# Mutating a nanobody against an RNase III domain-containing protein

The target is a bacterial RNase III domain-containing protein.

Target sequence: MAEQELAWTGDAVLGLFARQHVLARLGRIDTPAFLELTSNGFLSCMGRPTRIEAEIGLVYNREGLAAAFSYIEARLLPTWRTQQSRRARQRSAR

Starting nanobody (the binder), numbered sequentially along its chain: EVQLVESGGGLVQPGGSLRLSCAASGRTSSINLMGWFRQAPGQEREFVALIFLKRGFTDYSDSAKGRFTISRDNAKNTVYLQMNSLKPEDTGVYFCAAYVYLGTYYTYWGQGTQVTVSS

The predicted pose of the binder on its target:
Amino acid sequence: MAEQELAWTGDAVLGLFARQHVLARLGRIDTPAFLELTSNGFLSCMGRPTRIEAEIGLVYNREGLAAAFSYIEARLLPTWRTQQSRRARQRSAR
Amino acid sequence: EVQLVESGGGLVQPGGSLRLSCAASGRTSSINLMGWFRQAPGQEREFVALIFLKRGFTDYSDSAKGRFTISRDNAKNTVYLQMNSLKPEDTGVYFCAAYVYLGTYYTYWGQGTQVTVSS
Repeated sequence: MAEQELAWTGDAVLGLFARQHVLARLGRIDTPAFLELTSNGFLSCMGRPTRIEAEIGLVYNREGLAAAFSYIEARLLPTWRTQQSRRARQRSAR
Repeated sequence: EVQLVESGGGLVQPGGSLRLSCAASGRTSSINLMGWFRQAPGQEREFVALIFLKRGFTDYSDSAKGRFTISRDNAKNTVYLQMNSLKPEDTGVYFCAAYVYLGTYYTYWGQGTQVTVSS
């Protein structure tokens, strides 16, 4: 399967995860928070965005949706939390 | 509720091998994947390896690839990390993690096992 085709599927899985994550944490729809989680800027912290999305798509194809969500939790979410904490401190320090 | 117990850490010379074990108990049927992370003093905890419990797909950090092997025994609810060709830079506390998704995600951690690689 070509990387771009896997990333096509992986983008959808990441998008679903991000939307559910935002609803669970904020109790509401929040488009800015969703966009941060799915942005190329965020993904670039871990590698090429297309490759990251392709890995998610591969996990989804091999292991199913729940496992893909657990994969995102294990590999992506800790980096996102670290970035949010740094940005919050920088804004408060002004 | 998932409990994780690591074992197998110790002191080893450079080039040596160790095998870590992580036994899971409690509501283990909900676990989607398990993995190993490590932490050296003054450093952030870093990913080492993971394994998906249903079909056995594995993933490794760049530093682990080619030297470490994660495997599982589903009958014993245990995962293993075989560490070969150990280097002083592999020194740290190794933590087992279990990941569950049940409408939301849960992460469970063991208490860690010390691995020391030195002459």

Every structure and binding effect below is a computer prediction, not a measurement.

## Trial 1: V100I

The binder's V100, in CDR3, only grazes target S70 and E73. Does V100I tend to improve or spoil predicted binding?

It seems to do neither. Isoleucine just brushes target S70, so its extra carbon probably has little to press against. The starting design remains the running best.

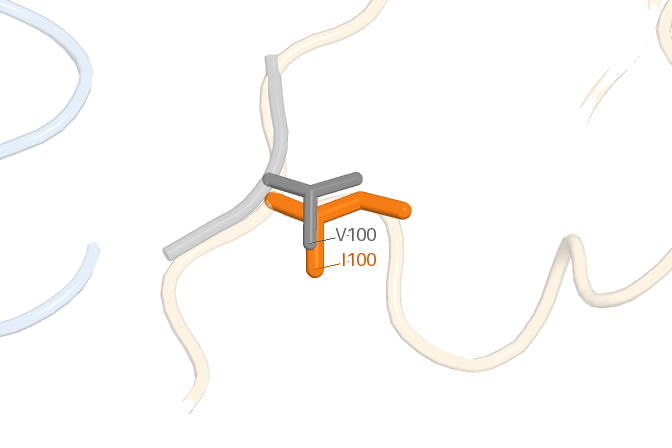
V100I, with no target residue near enough to draw; close-ups show the old side chain in gray, the new in orange and target residues in blue. The close-ups each come from a single predicted structure, whose polar contacts are dashed; the text counts only contacts that most of the models share.

## Trial 2: L33P

In CDR1, the binder's L33 rests against target S70 and Y71. Gain, loss or no change from L33P?

A predicted loss, and the mutation is dropped. No reliable binding arrangement emerges, so there are no new contacts to read. Proline may lack leucine's reach, and it also constrains the backbone.

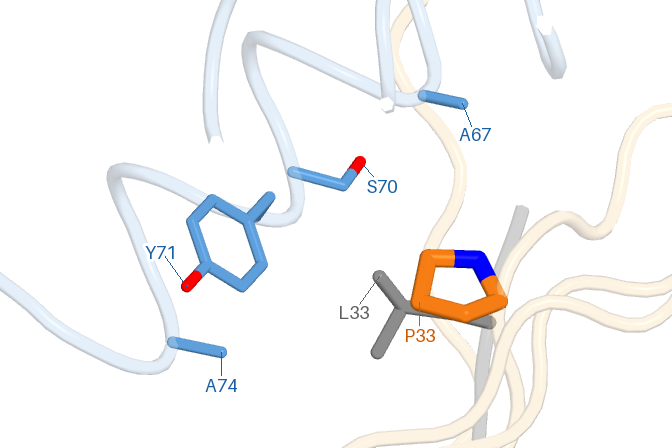
L33P beside target A67, S70, Y71 and A74.

## Trial 3: R55H/F57W

The binder's R55 and F57, in CDR2, both touch target E63 and hydrogen-bond to it through their backbones. R55 also bonds to the backbone of target R62, a residue that F57 leans on. Is R55H/F57W favourable or unfavourable for binding?

Unfavourable, the prediction says, and the pair is discarded. The variant cannot be placed with confidence. The new rings might disturb the loop's fit around target E63, but neither can be blamed individually.

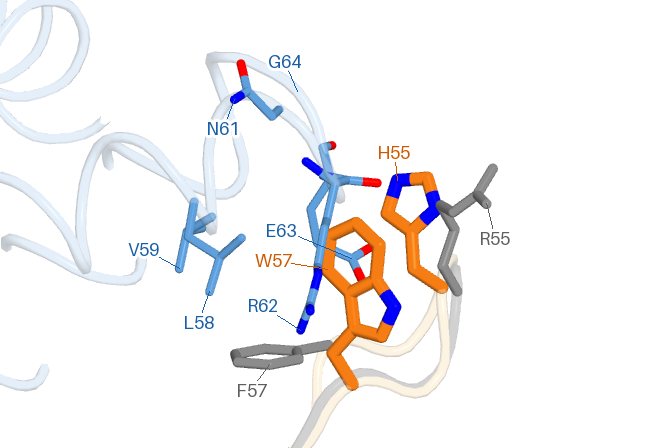
R55H/F57W laid onto the earlier pose, near target L58, V59, R62 and E63.

## Trial 4: L33F/Y99L

Binder L33 contacts target S70 and Y71, while Y99 in CDR3 lies against target E73 and A74. Would L33F/Y99L improve or spoil binding?

It is predicted to spoil it, so the starting design stays. With no trustworthy pose, crowding at binder position 33 and the missing ring at 99 are both possible causes.

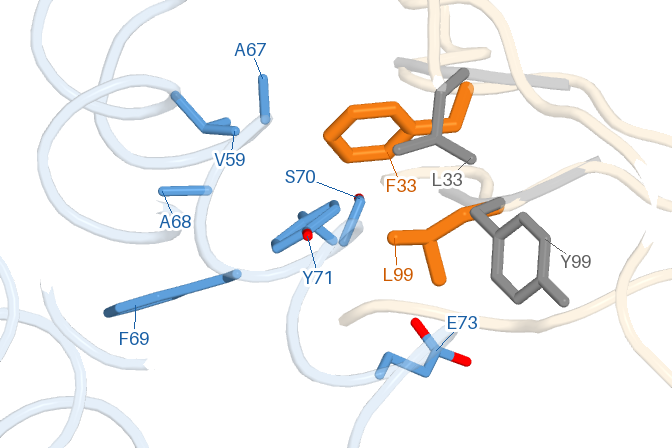
L33F/Y99L laid onto the earlier pose, near target A67, S70, Y71 and E73.

## Trial 5: F52R/Y99S

The binder's F52, in CDR2, covers target V59, E63, A67 and Y71, and its Y99 meets target E73 and A74. Is F52R/Y99S a gain, a loss or no change?

A computed loss, with an uncertain pose, and it is not kept. Arginine brings charge to a largely nonpolar patch and serine gives up most of tyrosine's surface; either could be costly.

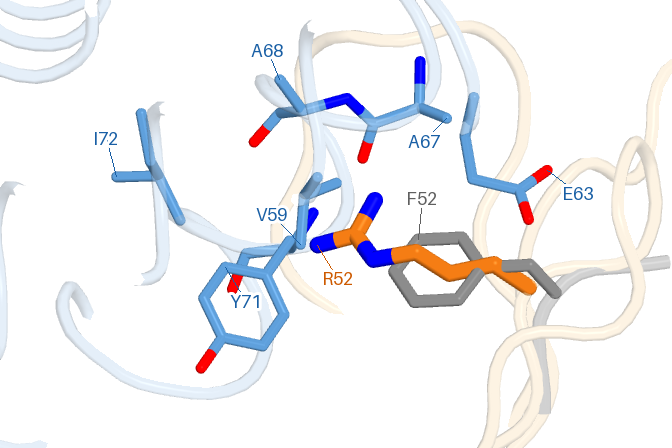
F52R from F52R/Y99S, laid onto the earlier pose near target V59, E63, A67 and Y71.

## Trial 6: F52L/R55S/V100I

Binder F52 spans target V59, E63, A67 and Y71, R55 hydrogen-bonds to target R62 and E63, and V100 skims target S70 and E73. Would you call F52L/R55S/V100I favourable or unfavourable?

Favourable in the prediction, and it becomes the running best. Binder L52 retains target V59 and E63, S55 keeps the backbone bond to E63 and adds another hydrogen bond to it, and I100 stays marginal. Elsewhere, the binder's L33 and F37 reach target A74 and its D59 settles against target Y71, while its F57 leaves target R62.

Smaller CDR2 side chains may let the binder seat more closely. V100I did little alone, which points toward the other two mutations without separating them.

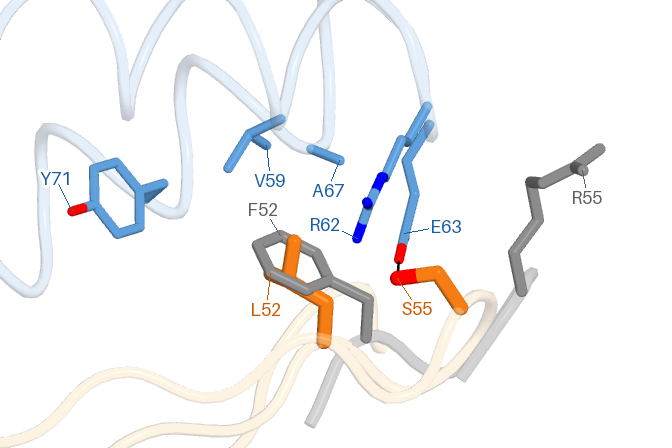
F52L and R55S among target V59, R62, E63, A67 and Y71.

## Trial 7: Y99R/T107P

Binder Y99 lies on target E73 and A74, and T107 now only just reaches E73. Does Y99R/T107P tend to help or harm binding?

It is predicted to harm it greatly, and both mutations are dropped. No dependable pose is found. Arginine might be expected to pair with target E73, but losing the ring, or bending CDR3 with proline, may outweigh that attraction.

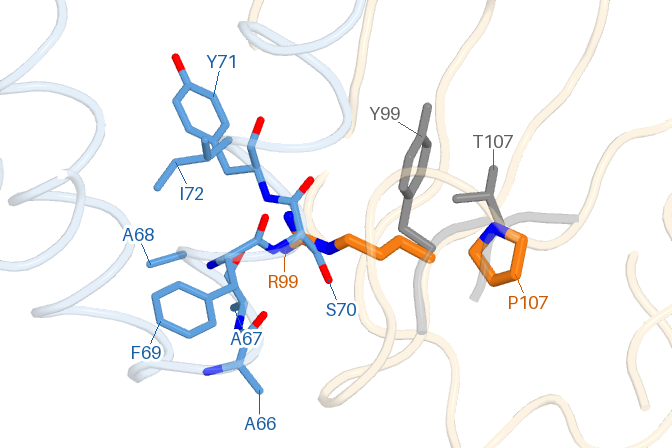
Y99R/T107P laid onto the earlier pose, near target A67, F69, S70 and Y71.

## Trial 8: N32Y

The binder's N32, in CDR1, touches target A67 and hydrogen-bonds to target S70. Gain, loss or no change from N32Y?

Essentially no predicted change, so the running best keeps asparagine. Tyrosine gives up the hydrogen bond but lies across target A66 and A67, perhaps an even trade of polar bonding for nonpolar contact.

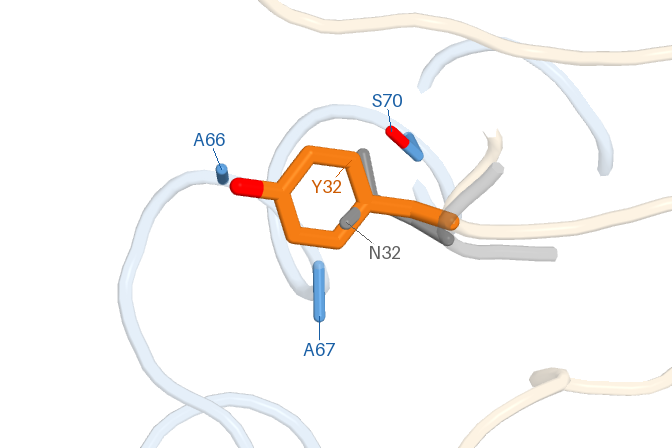
N32Y beside target A66, A67 and S70.

## Trial 9: F57H/Y99W

At this point binder F57 touches target V59, and Y99 touches target E73 and A74. Is F57H/Y99W favourable or unfavourable?

Neither; it looks neutral in the prediction and is not carried forward. Histidine hydrogen-bonds to target E55, and tryptophan adds target S70 to tyrosine's contacts. However, binder F37 loses target A74, and binder Y60 loses a backbone bond to target R75. These gains and losses may cancel.

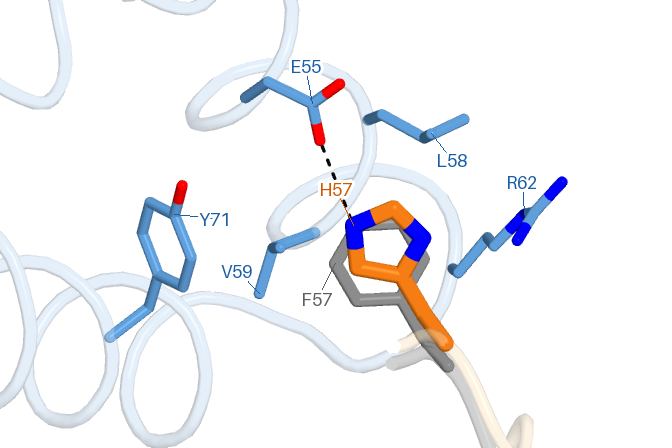
F57H from F57H/Y99W, near target E55, L58, V59, R62 and Y71.

## Trial 10: K54Y/Y99R

Binder K54, in CDR2, makes only glancing contact with target E63, while Y99 sits against target E73 and A74. Should K54Y/Y99R improve or spoil binding?

It spoils predicted binding badly, leaves the pose unresolved and is set aside. Y99R now appears in two large losses, which casts suspicion on replacing that ring with a flexible, charged chain, although it has not been tried alone.

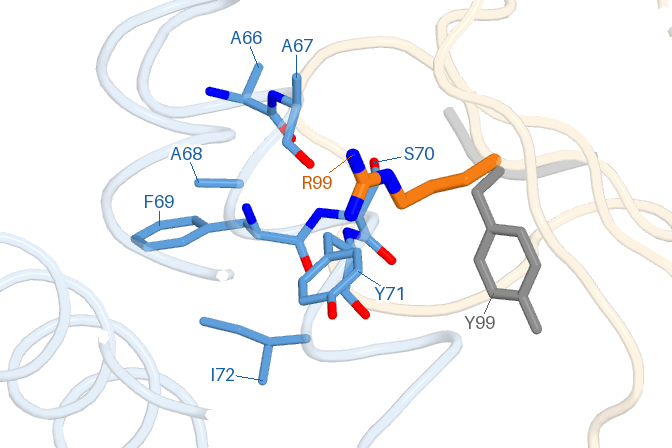
Y99R from K54Y/Y99R, laid onto the earlier pose near target A67, F69, S70 and Y71.

## Trial 11: S55A/F57M

Binder S55 touches and hydrogen-bonds to target E63, and F57 rests on target V59. Does S55A/F57M bring a gain, a loss or no change?

A predicted gain, making this the running best. Alanine keeps the backbone bond to target E63, so serine's hydroxyl appears dispensable. Methionine stretches along target L58, V59, R62 and E63, and its backbone also bonds to E63, as does that of binder K54. Binder L52 picks up target A67 and Y71, though binder Y60 loses its bond to target R75.

A flexible side chain may follow this helix better than a rigid ring, but the two mutations share the credit.

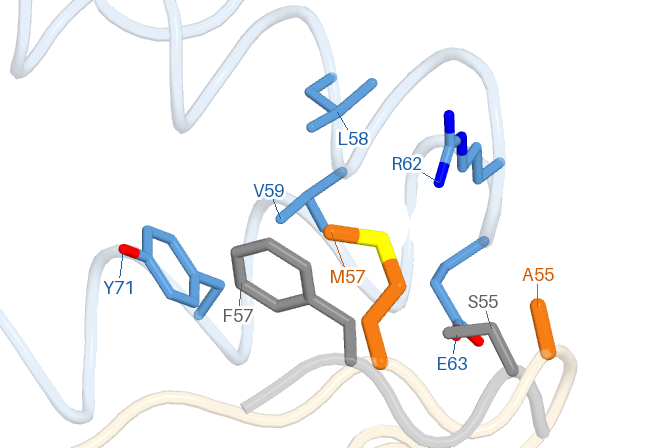
S55A/F57M against target L58, V59, R62, E63 and Y71.

## Trial 12: L33F

Binder L33 now nestles among target S70, Y71 and A74. Is L33F by itself favourable or unfavourable?

Strongly unfavourable, by prediction, so leucine stays. The variant has no convincing pose. Phenylalanine is also hydrophobic, so size or shape is the likely problem. This mutation could have been enough to cause the loss in trial 4.

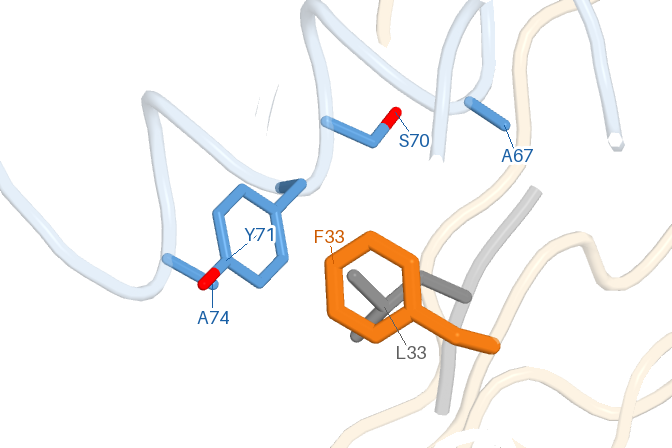
L33F beside target A67, S70, Y71 and A74.

## Trial 13: L33R/Y99F/Y101H

Binder L33 meets target S70, Y71 and A74, and Y99 meets target E73 and A74. Binder Y101, in CDR3, hydrogen-bonds to target Q20 and lies against target A66 and F69. Will L33R/Y99F/Y101H improve or spoil binding?

It is expected to spoil it severely and is rejected. No pose is reliable enough to inspect. A long, charged arginine in leucine's snug site is a plausible cause, but the two tyrosine mutations may contribute.

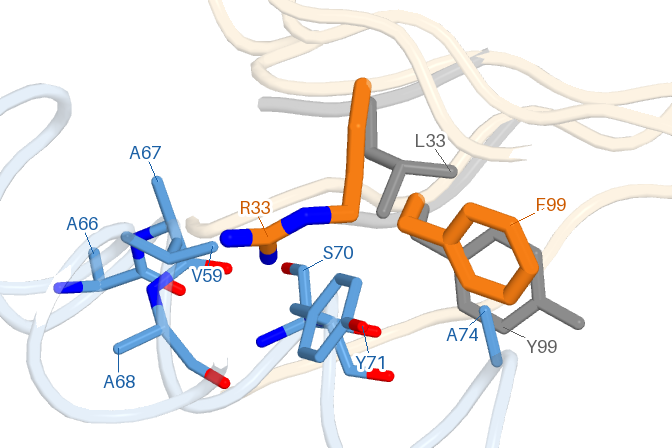
L33R and Y99F from L33R/Y99F/Y101H, laid onto the earlier pose near target A67, S70, Y71 and A74.

## Trial 14: L33F/Y101F

Binder L33 contacts target S70, Y71 and A74, while Y101 touches target A66 and F69 and bonds to Q20. Gain, loss or no change from L33F/Y101F?

A large predicted loss, again without a clear pose, and the running best stands. Phenylalanine cannot make tyrosine's hydroxyl bond, but L33F alone was already very costly, so this says little about the bond to target Q20.

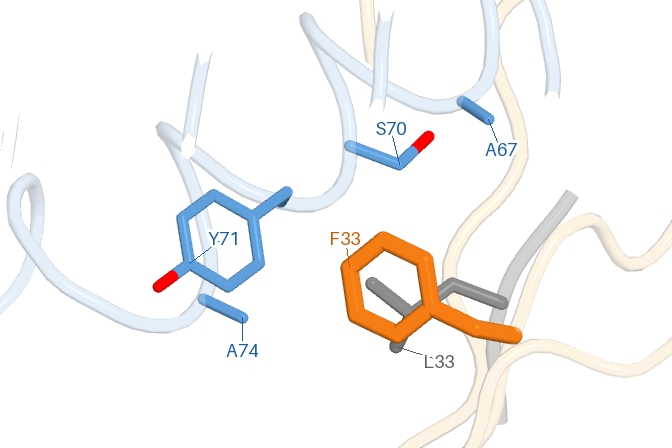
L33F from L33F/Y101F, beside target A67, S70, Y71 and A74.

## Trial 15: Y105M

The binder's Y105, in CDR3, leans on target F17 and E73. Is Y105M favourable or unfavourable?

Favourable, as modelled, and it joins the running best. Methionine leaves target F17 and lies along F69, S70 and E73, while binder L52 slips off target Y71. The pliable, nonpolar chain probably fits this helix surface better than the tyrosine ring did.

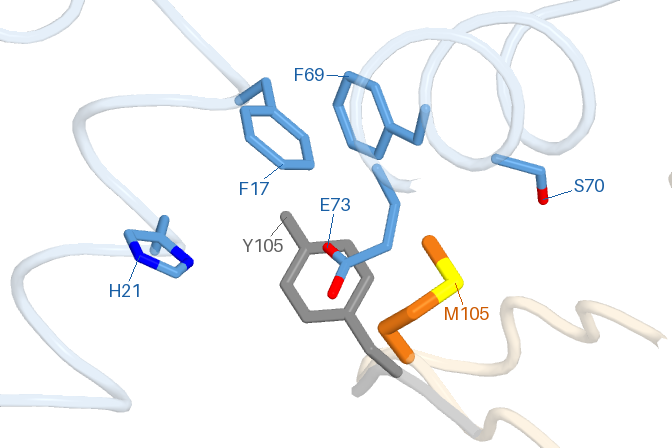
Y105M among target F17, H21, F69, S70 and E73.

## Trial 16: N32D/A55E

Binder N32 touches target A66 and A67 and hydrogen-bonds to S70. Binder A55 sits against target E63, bonding through its backbone. Does N32D/A55E tend to improve or spoil binding?

It spoils predicted binding by a wide margin and is discarded. The binder adopts a different pose, with its D32 forming a salt bridge to target R25 and its E55 another to target R81. Repulsion from target E63 may disfavour the earlier pose, though neither mutation is isolated. New salt bridges need not mean a better design.

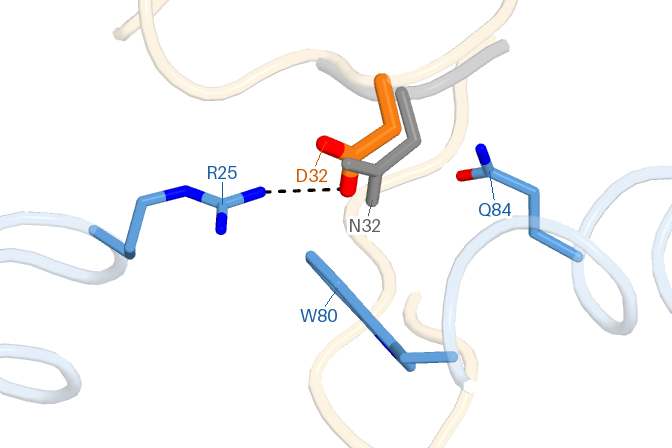
N32D from N32D/A55E, with the old binder laid onto the new pose near target R25, W80 and Q84.

## Trial 17: L33N

Binder L33 still sits among target S70, Y71 and A74. Gain, loss or no change from L33N?

A large computed loss, so leucine is retained. Asparagine keeps only target S70; binder L50 gains target A74, and binder L52 loses target A67. Asparagine resembles leucine in outline but is polar, suggesting that this site needs nonpolar character as well as a good fit.

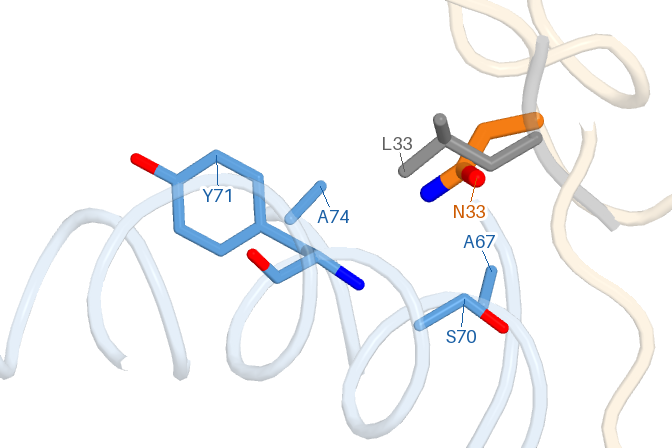
L33N beside target A67, S70, Y71 and A74.

## The resulting design

The overall best comes from trial 15 and differs from the start by F52L/R55A/F57M/V100I/Y105M. It is predicted to bind far better than the starting design, with moderate confidence in the modelled interface.

Final sequence: EVQLVESGGGLVQPGGSLRLSCAASGRTSSINLMGWFRQAPGQEREFVALILLKAGMTDYSDSAKGRFTISRDNAKNTVYLQMNSLKPEDTGVYFCAAYIYLGTMYTYWGQGTQVTVSS

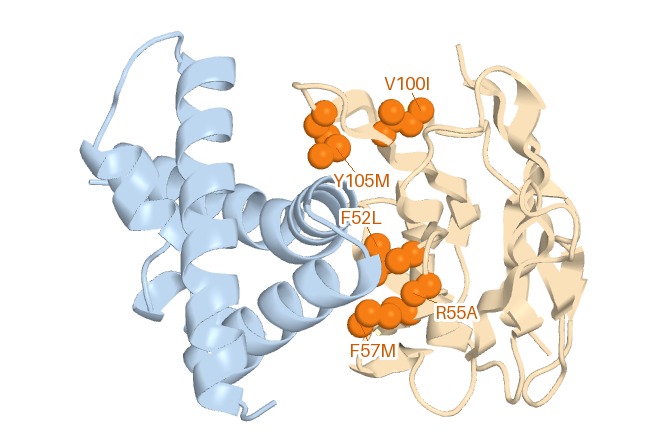
The final complex, with the target pale blue, the binder pale orange and side chains that differ from the start as orange spheres.

## What this target wants from a binder

The predictions favour a binder that covers the target's helical surface from L58 to R75 with well-fitted, mostly nonpolar side chains. The clearest preference is leucine at binder position 33, against target S70, Y71 and A74. Proline, phenylalanine and asparagine each fared worse alone, as did arginine in combination.

In CDR2, the favoured combination is leucine at 52, alanine at 55 and methionine at 57. These contact the target around V59 and E63, while the backbone of binder residues 54 to 57 hydrogen-bonds to E63. In CDR3, methionine at 105 is preferred to tyrosine, and valine or isoleucine serves at 100. A large aromatic seems safest at binder position 99, and Y101 is worth keeping, although neither position was changed alone.

The best model also keeps polar links from binder N32 to target S70, binder D59 to target Y71 and R75, and binder Y101 to target Q20, though the first appears exchangeable for nonpolar contact. The predictions argue against replacing L33 and, more tentatively, against arginine at binder positions 52 or 99 and acidic residues at 32 and 55 together.